Nanobody design against a bacterial glyoxalase-family protein

The target is a bacterial glyoxalase/fosfomycin resistance/dioxygenase domain-containing protein.

Target sequence: MIIPNLLVTDIEKSLSFYRDILGMELVVLVSPQKDVSFEGNGAGAAFATLEWKNQNNKNNEAQSGGQIMLQTAQSLADELPIYSSENSPTPSGTIYFRGLSPEIILNKVPQNIIVKGPLQQWYGMNELYLRDPDGYIICVGIPIGNAPQ

Starting nanobody, numbered sequentially along the chain: QVQLQESGGGLVQAGGSLRLSCAASGHTSRIKAIGWFRQAPGKEREFVGAIDWSDGSTSYADSVKDRFTISRDNAKNTVYLEMNNLKPEDTAVYYCAAMLAYPPGGFDEKFYRYWGQGTQVTVSS

The two are predicted to dock like this:
């Protein structure tokens, strides 16, 4: 199991993207004072965990949703002194969220965060590329010919 | 929306054995760990042990290590706490709890979102 930890500037802004647009579920919030909660909008949070809910696949195998972590620069620097509390996100890769049809979320997506698509890729995926609040490039994709999710 | 129900508590003589059960229902696919905690009268609740849902690995508080065993029945969504060589100091209300996020670690009760109502274990001397 691999759980990415993304440096973010503002967890509340990140939740507006990952939870409210992509439909991820908030699992935990942690404050700078190490208070733990399981709900909220992320205002003033230092750390969050979100879960991607898998949809059933054609072979009926249960698949666990993945999780991602979000962490502020100050919180990350407190744990890993090699980082600075003044660090900003400098994304250089993409994260692929599989199992959601681009067409289902398209009316919730502001036009200015669409990087590419929707489009059908040569490798058999219908995809939409979005920019998150910190510049991370996020792909949402589903196999061509699946019912909308 | 995970529901947890403990069972199997009761009165037992010192040196005896008891097995507690924790039955999970609802959104059980979201569980990442099940922990056991206990609270004696007038004391703070303390960690007893936990089982990781992904690989079945277990951890225990030093006070119960080598006497208590946590196991899982995959078919029934049930976790067991087998308690052997019980001592009067083991008298407490025992709780099971569910953690839904992988980090942090398993011993800190504040990271457990869902809790059972507890079952009483009384060890007579």
């Amino acid at each position: 199991m691999i759980i990415p930890n993304l440096l973010v500037t503002d967890i509340e802004k990140s939740l507006s993207f990952y939870r409210d647009i992509l439909g991820m579920e908030l699992v935990v919030l942690v404050s700078p004072q190490k208070d733990v909660s399981f709900e909220g909008n992320g205002a003033g949070a230092a750390f969050a965990t979100l879960e991607w809910k898998n949809q059933n696949n054609k072979n009926n195998e249960a698949q666990s949703g993945g999780q991602i972590m979000l962490q502020t620069a100050q919180s990350l620097a407190d744990e890993l002194p090699i980082y600075s509390s003044e660090n900003s996100p400098t994304p250089s890769g993409t994260i692929y969220f599989r199992g959601l049809s681009p067409e289902i979320i398209l009316n919730k997506v502001p036009q200015n965060i669409i990087v590419k698509g929707p489009l059908q890729q040569w490798y058999g995926m219908n995809e939409l590329y979005l920019r998150d609040p910190d510049g991370y490039i996020i792909c949402v994709g589903i196999p061509i010919g699946n019912a909308p999710q | 929306q995970v529901q947890l129900q403990e069972s199997g508590g009761g009165l037992v003589q010192a040196g005896g054995s008891l097995r507690l059960s924790c039955a999970a229902s609802g959104h059980t696919s979201r569980i990442k760990a099940i922990g056991w905690f206990r609270q004696a009268p007038g004391k703070e609740r303390e960690f007893v042990g936990a089982i990781d849902w992904s690989d079945g690995s277990t951890s225990y508080a030093d006070s119960v290590k080598d006497r208590f065993t946590i196991s899982r029945d995959n078919a029934k969504n049930t976790v067991y706490l087998e308690m052997n060589n019980l001592k009067p100091e083991d008298t407490a209300v025992y709780y099971c709890a569910a953690m839904l996020a992988y980090p942090p670690g398993g011993f800190d009760e504040k990271f457990y979102r869902y809790w059972g109502q507890g079952t009483q274990v009384t060890v007579s001397s």

All structures and outcomes here are computed predictions, and none has been checked by experiment.

1. We begin with Arg113Tyr, in the nanobody's CDR3, and predicted affinity decreases sharply. In the starting design, our first incumbent, Arg113 lies against Phe38 in a target loop. With tyrosine there, the model cannot place the nanobody reliably. An aromatic ring might seem a natural partner for phenylalanine, but arginine offers a flat, positively charged group on a flexible stem, and that combination may matter here. We keep the incumbent.

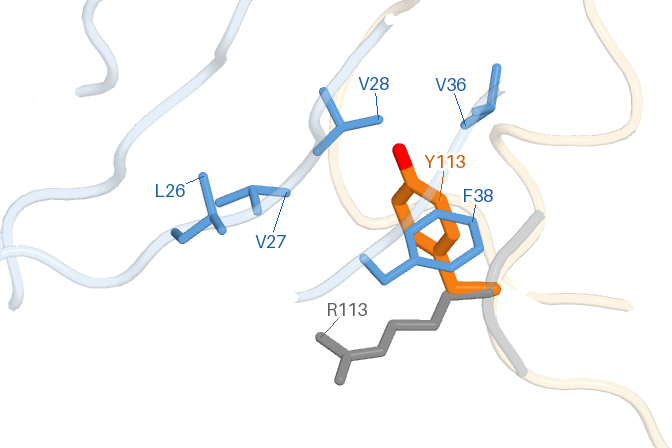
Arg113Tyr laid onto the incumbent's pose near target Val36 and Phe38, with the old side chain in gray, the new one in orange and target residues in blue. In every panel, a dashed line is a polar contact in that particular model; the discussion ignores those that don't recur across predictions.

2. The next candidate, Phe111Leu + Tyr112Ile, is far less likely to bind, by the model. In the incumbent's CDR3, Phe111 rests on Val36 of a target strand, while Tyr112 only grazes target Phe38. After the swaps, no dependable binding arrangement emerges. Both replacements are hydrophobic, but they lack the broad rings that may cover the target or brace the loop. Since they change together, we cannot assign the loss to either, and neither is kept.

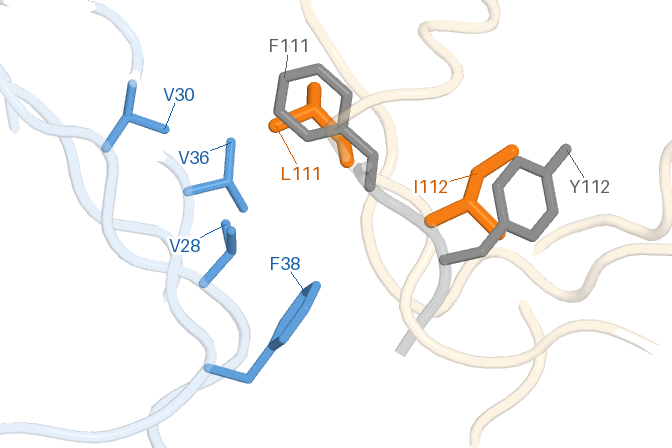
Phe111Leu + Tyr112Ile, with target Val28, Val30, Val36 and Phe38.

3. With Asp108Ser, also in CDR3, the modelled interaction stays about as strong as before. Neither aspartate nor serine makes a lasting contact with the target, so the negative charge appears dispensable. Elsewhere in the loop, Pro103 loses its contact with target Met69, at no evident net cost. The incumbent stays.

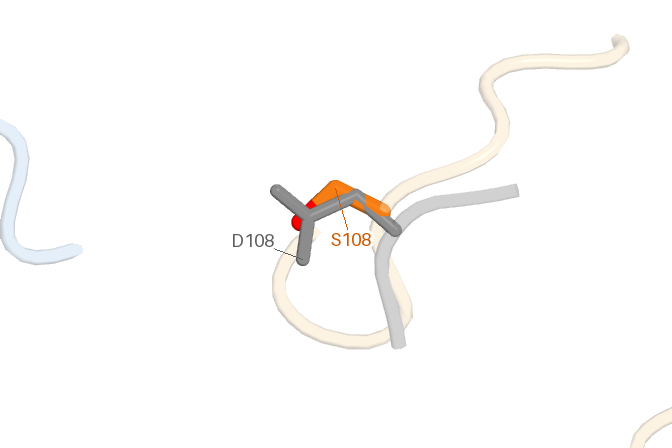
Asp108Ser, with no target residue near enough to be drawn.

4. Arg30Pro + Lys32Leu, in CDR1, is predicted to destabilize the complex severely. The incumbent's Arg30 forms salt bridges with Glu25 and Glu51 on the target's strands. Its Lys32 also pairs with Glu51 and leans against target Gln67. The candidate strips these positive charges from beside an acidic patch, and its position on the target becomes uncertain. Lost charge pairing is a plausible cause, though proline also restricts the backbone. We drop the pair.

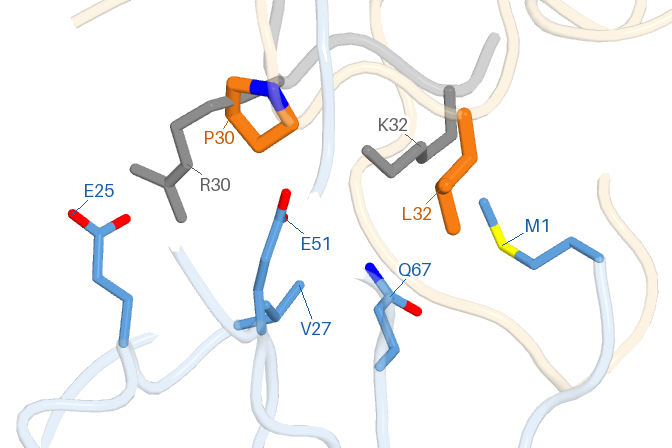
Arg30Pro + Lys32Leu, with target Met1, Glu25, Val27, Glu51 and Gln67.

5. Now we take Tyr112Arg by itself, and the modelled interface deteriorates badly. The nanobody's tyrosine only brushes target Phe38, yet arginine leaves the model without a trustworthy pose. So light a contact does not explain so large a loss. The ring may support the shape of CDR3, or a charge may sit poorly beside this nonpolar part of the target. Tyr112 stays.

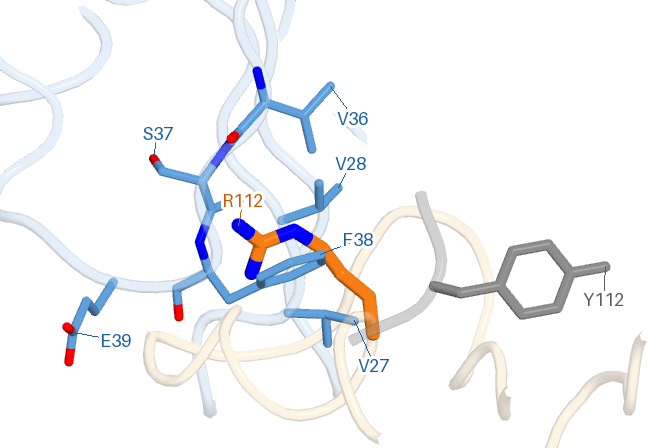
Tyr112Arg laid onto the incumbent's pose, with target Val27, Val28, Val36 and Phe38 among the residues drawn.

6. For Lys110Trp, the modelled interaction gets much weaker. This CDR3 lysine donates a hydrogen bond to the backbone of target Lys34 and lies against target Val36. Lysine suits such a spot, with a hydrocarbon stem for the valine and an amine at the tip for the backbone. Tryptophan is bulky and stiff, and probably cannot fit the same way. The model finds no convincing placement for the candidate, and we set it aside.

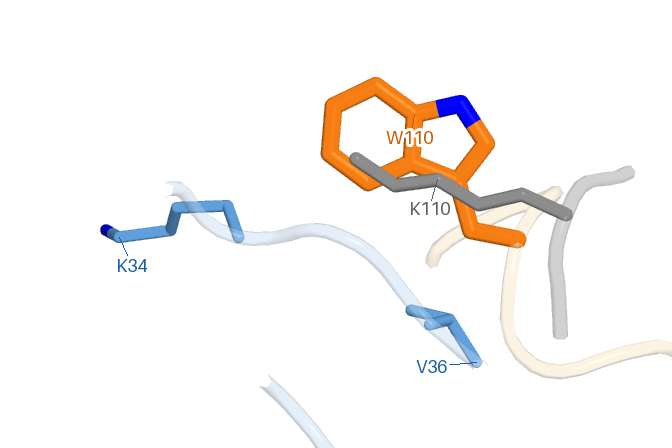
Lys110Trp, with target Lys34 and Val36.

7. Ala101Tyr makes the nanobody less likely to bind, by the model. In the incumbent, the methyl group of this CDR3 alanine nestles against Val27, Val28 and Thr49 on the target's strands. With tyrosine, the docking is no longer well defined. The likely reading is that the space suits a small side chain and a large ring crowds it. We retain alanine.

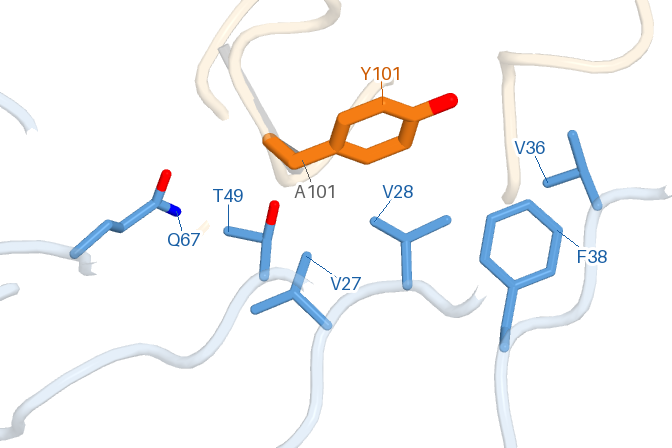
Ala101Tyr, with target Val27, Val28 and Thr49 among the surrounding residues.

8. With Arg30Pro + Leu100Phe, predicted affinity decreases. In CDR1, the salt bridges to target Glu25 and Glu51 give way to a glancing contact between proline and target Glu51 and Lys53. In CDR3, Phe100 keeps the backbone hydrogen bond that Leu100 makes to target Gln67, which is reasonable for a bond that does not use the nanobody's side chain. The cost could come from the lost charge, the rigid proline or the larger ring. Neither swap goes forward.

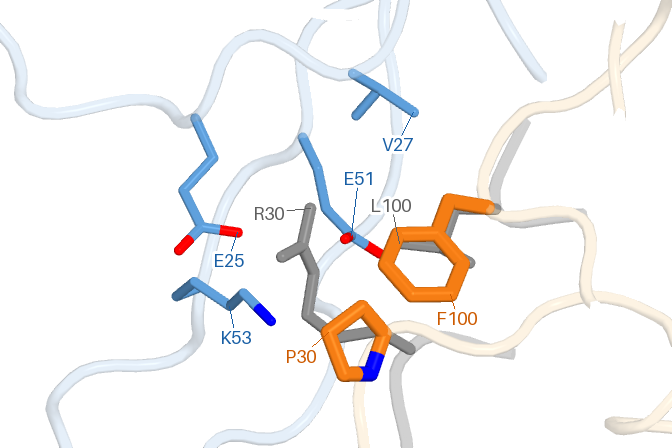
Arg30Pro + Leu100Phe, with target Glu25, Val27, Glu51 and Lys53.

9. Arg30Gly leaves predicted affinity essentially unchanged. Glycine has no side chain, so this position gives up its salt bridges to target Glu25 and Glu51 and holds no stable contact. Those bridges evidently contribute little on balance, perhaps because exposed charges are almost as well satisfied by water. The losses in candidates 4 and 8 therefore probably owe more to proline itself or to the accompanying swaps than to the missing arginine. The incumbent remains.

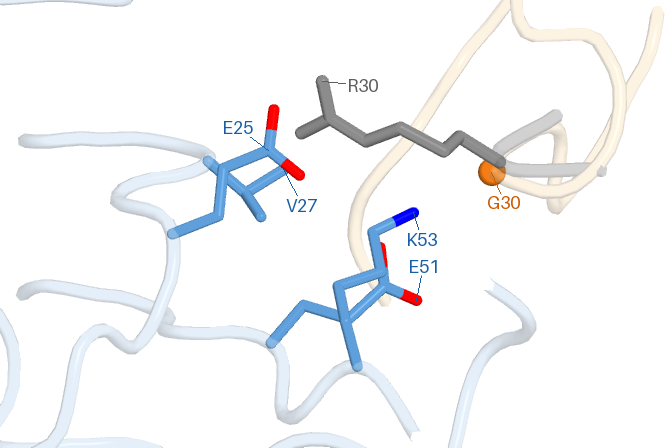
Arg30Gly, with target Glu25, Val27, Glu51 and Lys53.

10. At the same position, Arg30Gln gives a modelled interface that is about as good as the incumbent's. In place of the salt bridges, the neutral amide forms a hydrogen bond to target Glu25, and the side chain settles against target Lys53. Arginine, glycine and glutamine thus fare alike despite very different contacts, which suggests a tolerant position. We continue with arginine.

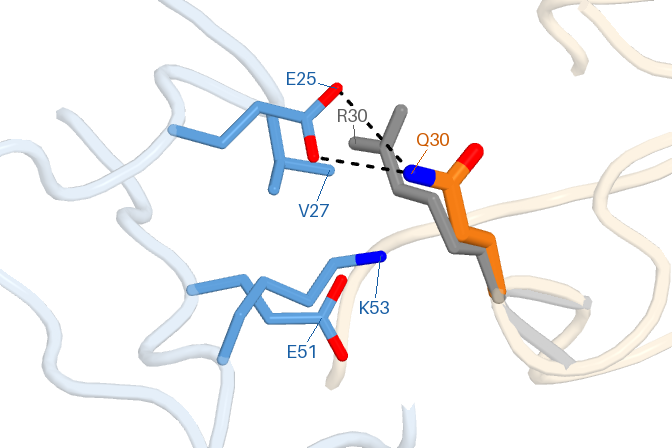
Arg30Gln, with target Glu25, Val27, Glu51 and Lys53.

11. Moving to CDR2, Asp52Leu is predicted to stabilize the complex. Neither the old residue nor the new one touches the target consistently, so direct contacts do not account for the gain. Replacing a charge with a hydrophobic side chain may help the nanobody's loops settle against each other, but that is conjecture. This candidate becomes the incumbent, and we build on Leu52.

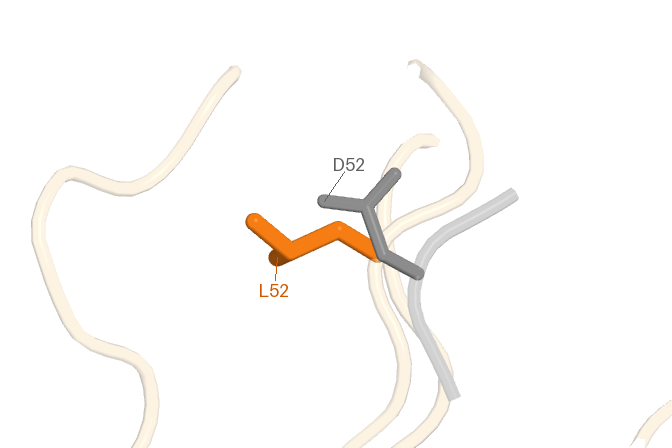
Asp52Leu, with no target residue within drawing range.

12. With Tyr102Leu, the modelled interaction gets weaker than in the new incumbent. There, the CDR3 tyrosine lies across target Met1, Ile3 and Gln67 and makes a backbone hydrogen bond to Gln67. Leucine preserves that bond and the contacts with Met1 and Ile3, but loses the packing against Gln67. A new hydrogen bond from the nanobody's Lys32 to target Ser64 does not make up the difference. The broader ring seems to cover this surface better, and we keep it.

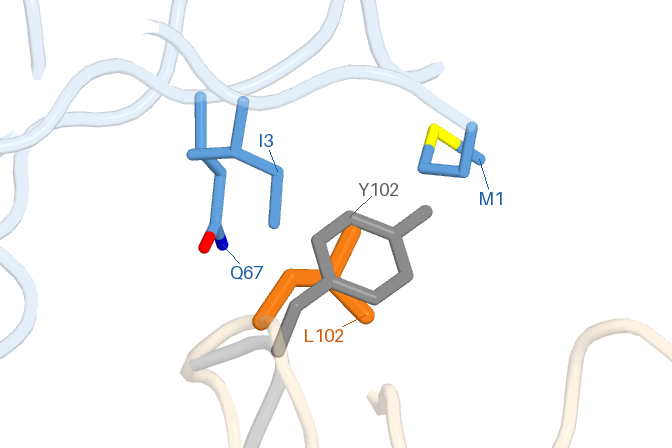
Tyr102Leu, with target Met1, Ile3 and Gln67.

13. Ser54Asn, in CDR2, makes the nanobody neither more nor less likely to bind, by the model. Serine sits against Met1 at the target's N-terminus, whereas asparagine only skims it. Both are small polar residues with little to offer a methionine, so this contact probably carries little weight. The incumbent is unchanged.

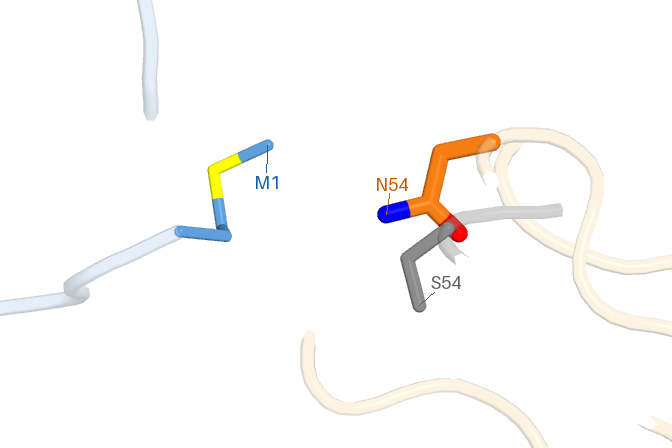
Ser54Asn, with target Met1.

14. Back in CDR3, Arg113Ile causes a steep decrease in predicted affinity. Isoleucine still touches target Phe38, and the nanobody even gains contacts, from Pro104 to target Phe47 and from Phe111 to target Val28. A tally of contacts would mislead us here. With both tyrosine and isoleucine faring poorly, we infer that something particular to arginine matters, possibly a cation–π interaction with the Phe38 ring. Arg113 stays.

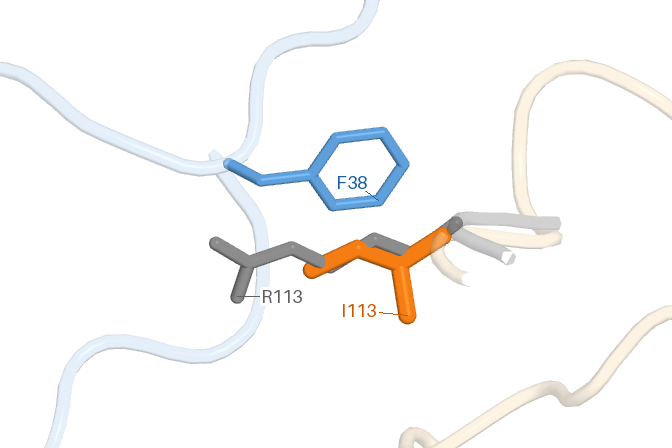
Arg113Ile, with target Phe38.

15. With Pro103Val, the modelled interface improves. In the current incumbent, this CDR3 proline has no persistent contact with the target, while valine reaches Met69 on a target strand. A branched hydrophobic side chain is a good match for methionine, and removing proline may also let the loop adjust. The nanobody's Arg30 loses its salt bridge to target Glu51, in keeping with the modest role we inferred for it. Val103 joins Leu52 in the incumbent.

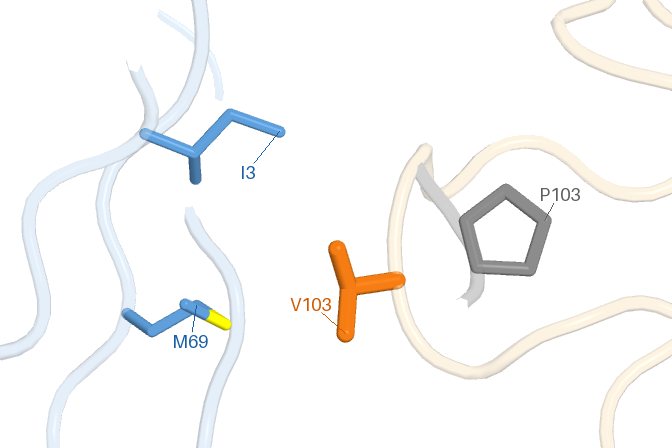
Pro103Val, with target Ile3 and Met69.

16. Arg30Asp + Ala33Tyr, both in CDR1, makes the nanobody more likely to bind, by the model. Position 30 trades its salt bridge with target Glu25 for one with target Lys53, although the aspartate also lies near the like charges of Glu25 and Glu51. Tyr33, like the alanine before it, makes no sustained target contact, and in CDR3, Phe111 gains a contact with target Val28. The benefit could come from the new charge pairing, from tyrosine supporting the loops, or from both, and we cannot separate them. Both swaps are kept.

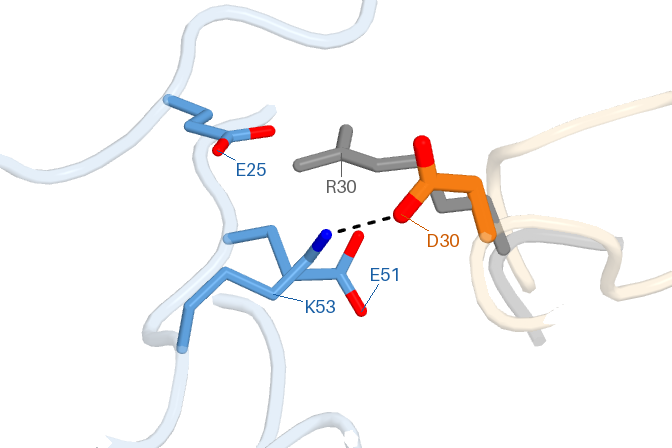
Arg30Asp, with target Glu25, Glu51 and Lys53.

The best design overall carries Arg30Asp + Ala33Tyr + Asp52Leu + Pro103Val. By the model, it is far more likely to bind than the starting nanobody, and its interface is predicted with confidence.

Final sequence: QVQLQESGGGLVQAGGSLRLSCAASGHTSDIKYIGWFRQAPGKEREFVGAILWSDGSTSYADSVKDRFTISRDNAKNTVYLEMNNLKPEDTAVYYCAAMLAYVPGGFDEKFYRYWGQGTQVTVSS

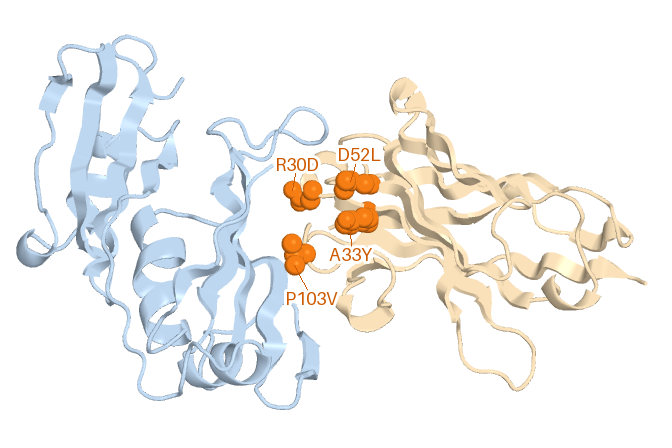
The whole final complex, with the target in pale blue, the nanobody in pale orange and the side chains that differ from the start as orange spheres.

So what does this target want from a binder? The predictions favor an interface carried mainly by CDR3. They favor arginine at 113 against target Phe38, a broad aromatic ring at 102 over target Met1, Ile3 and Gln67, and a compact hydrophobic residue such as valine at 103 against target Met69. The backbone at 100 and 102 should stay within hydrogen-bonding reach of target Gln67. Position 101 is best left small, 110 as a slender lysine beside target Val36, and 112 as tyrosine. Phe111 covers target Val28, Val30 and Val36 and is worth retaining, though it is never changed alone.

Outside CDR3, the predictions support keeping Lys32 paired with target Glu51, with the same caveat. Position 30 accepts varied side chains, and aspartate facing target Lys53 does well in the company of Tyr33. Leucine is favored over aspartate at 52 even without a steady target contact.

The changes to avoid, by the model, are bulky rings at 101 or 110, tyrosine or isoleucine at 113, leucine at 102, and loss of the aromatic residues at 111 and 112. Proline at 30 also deserves caution, since both candidates carrying it are predicted to bind more weakly.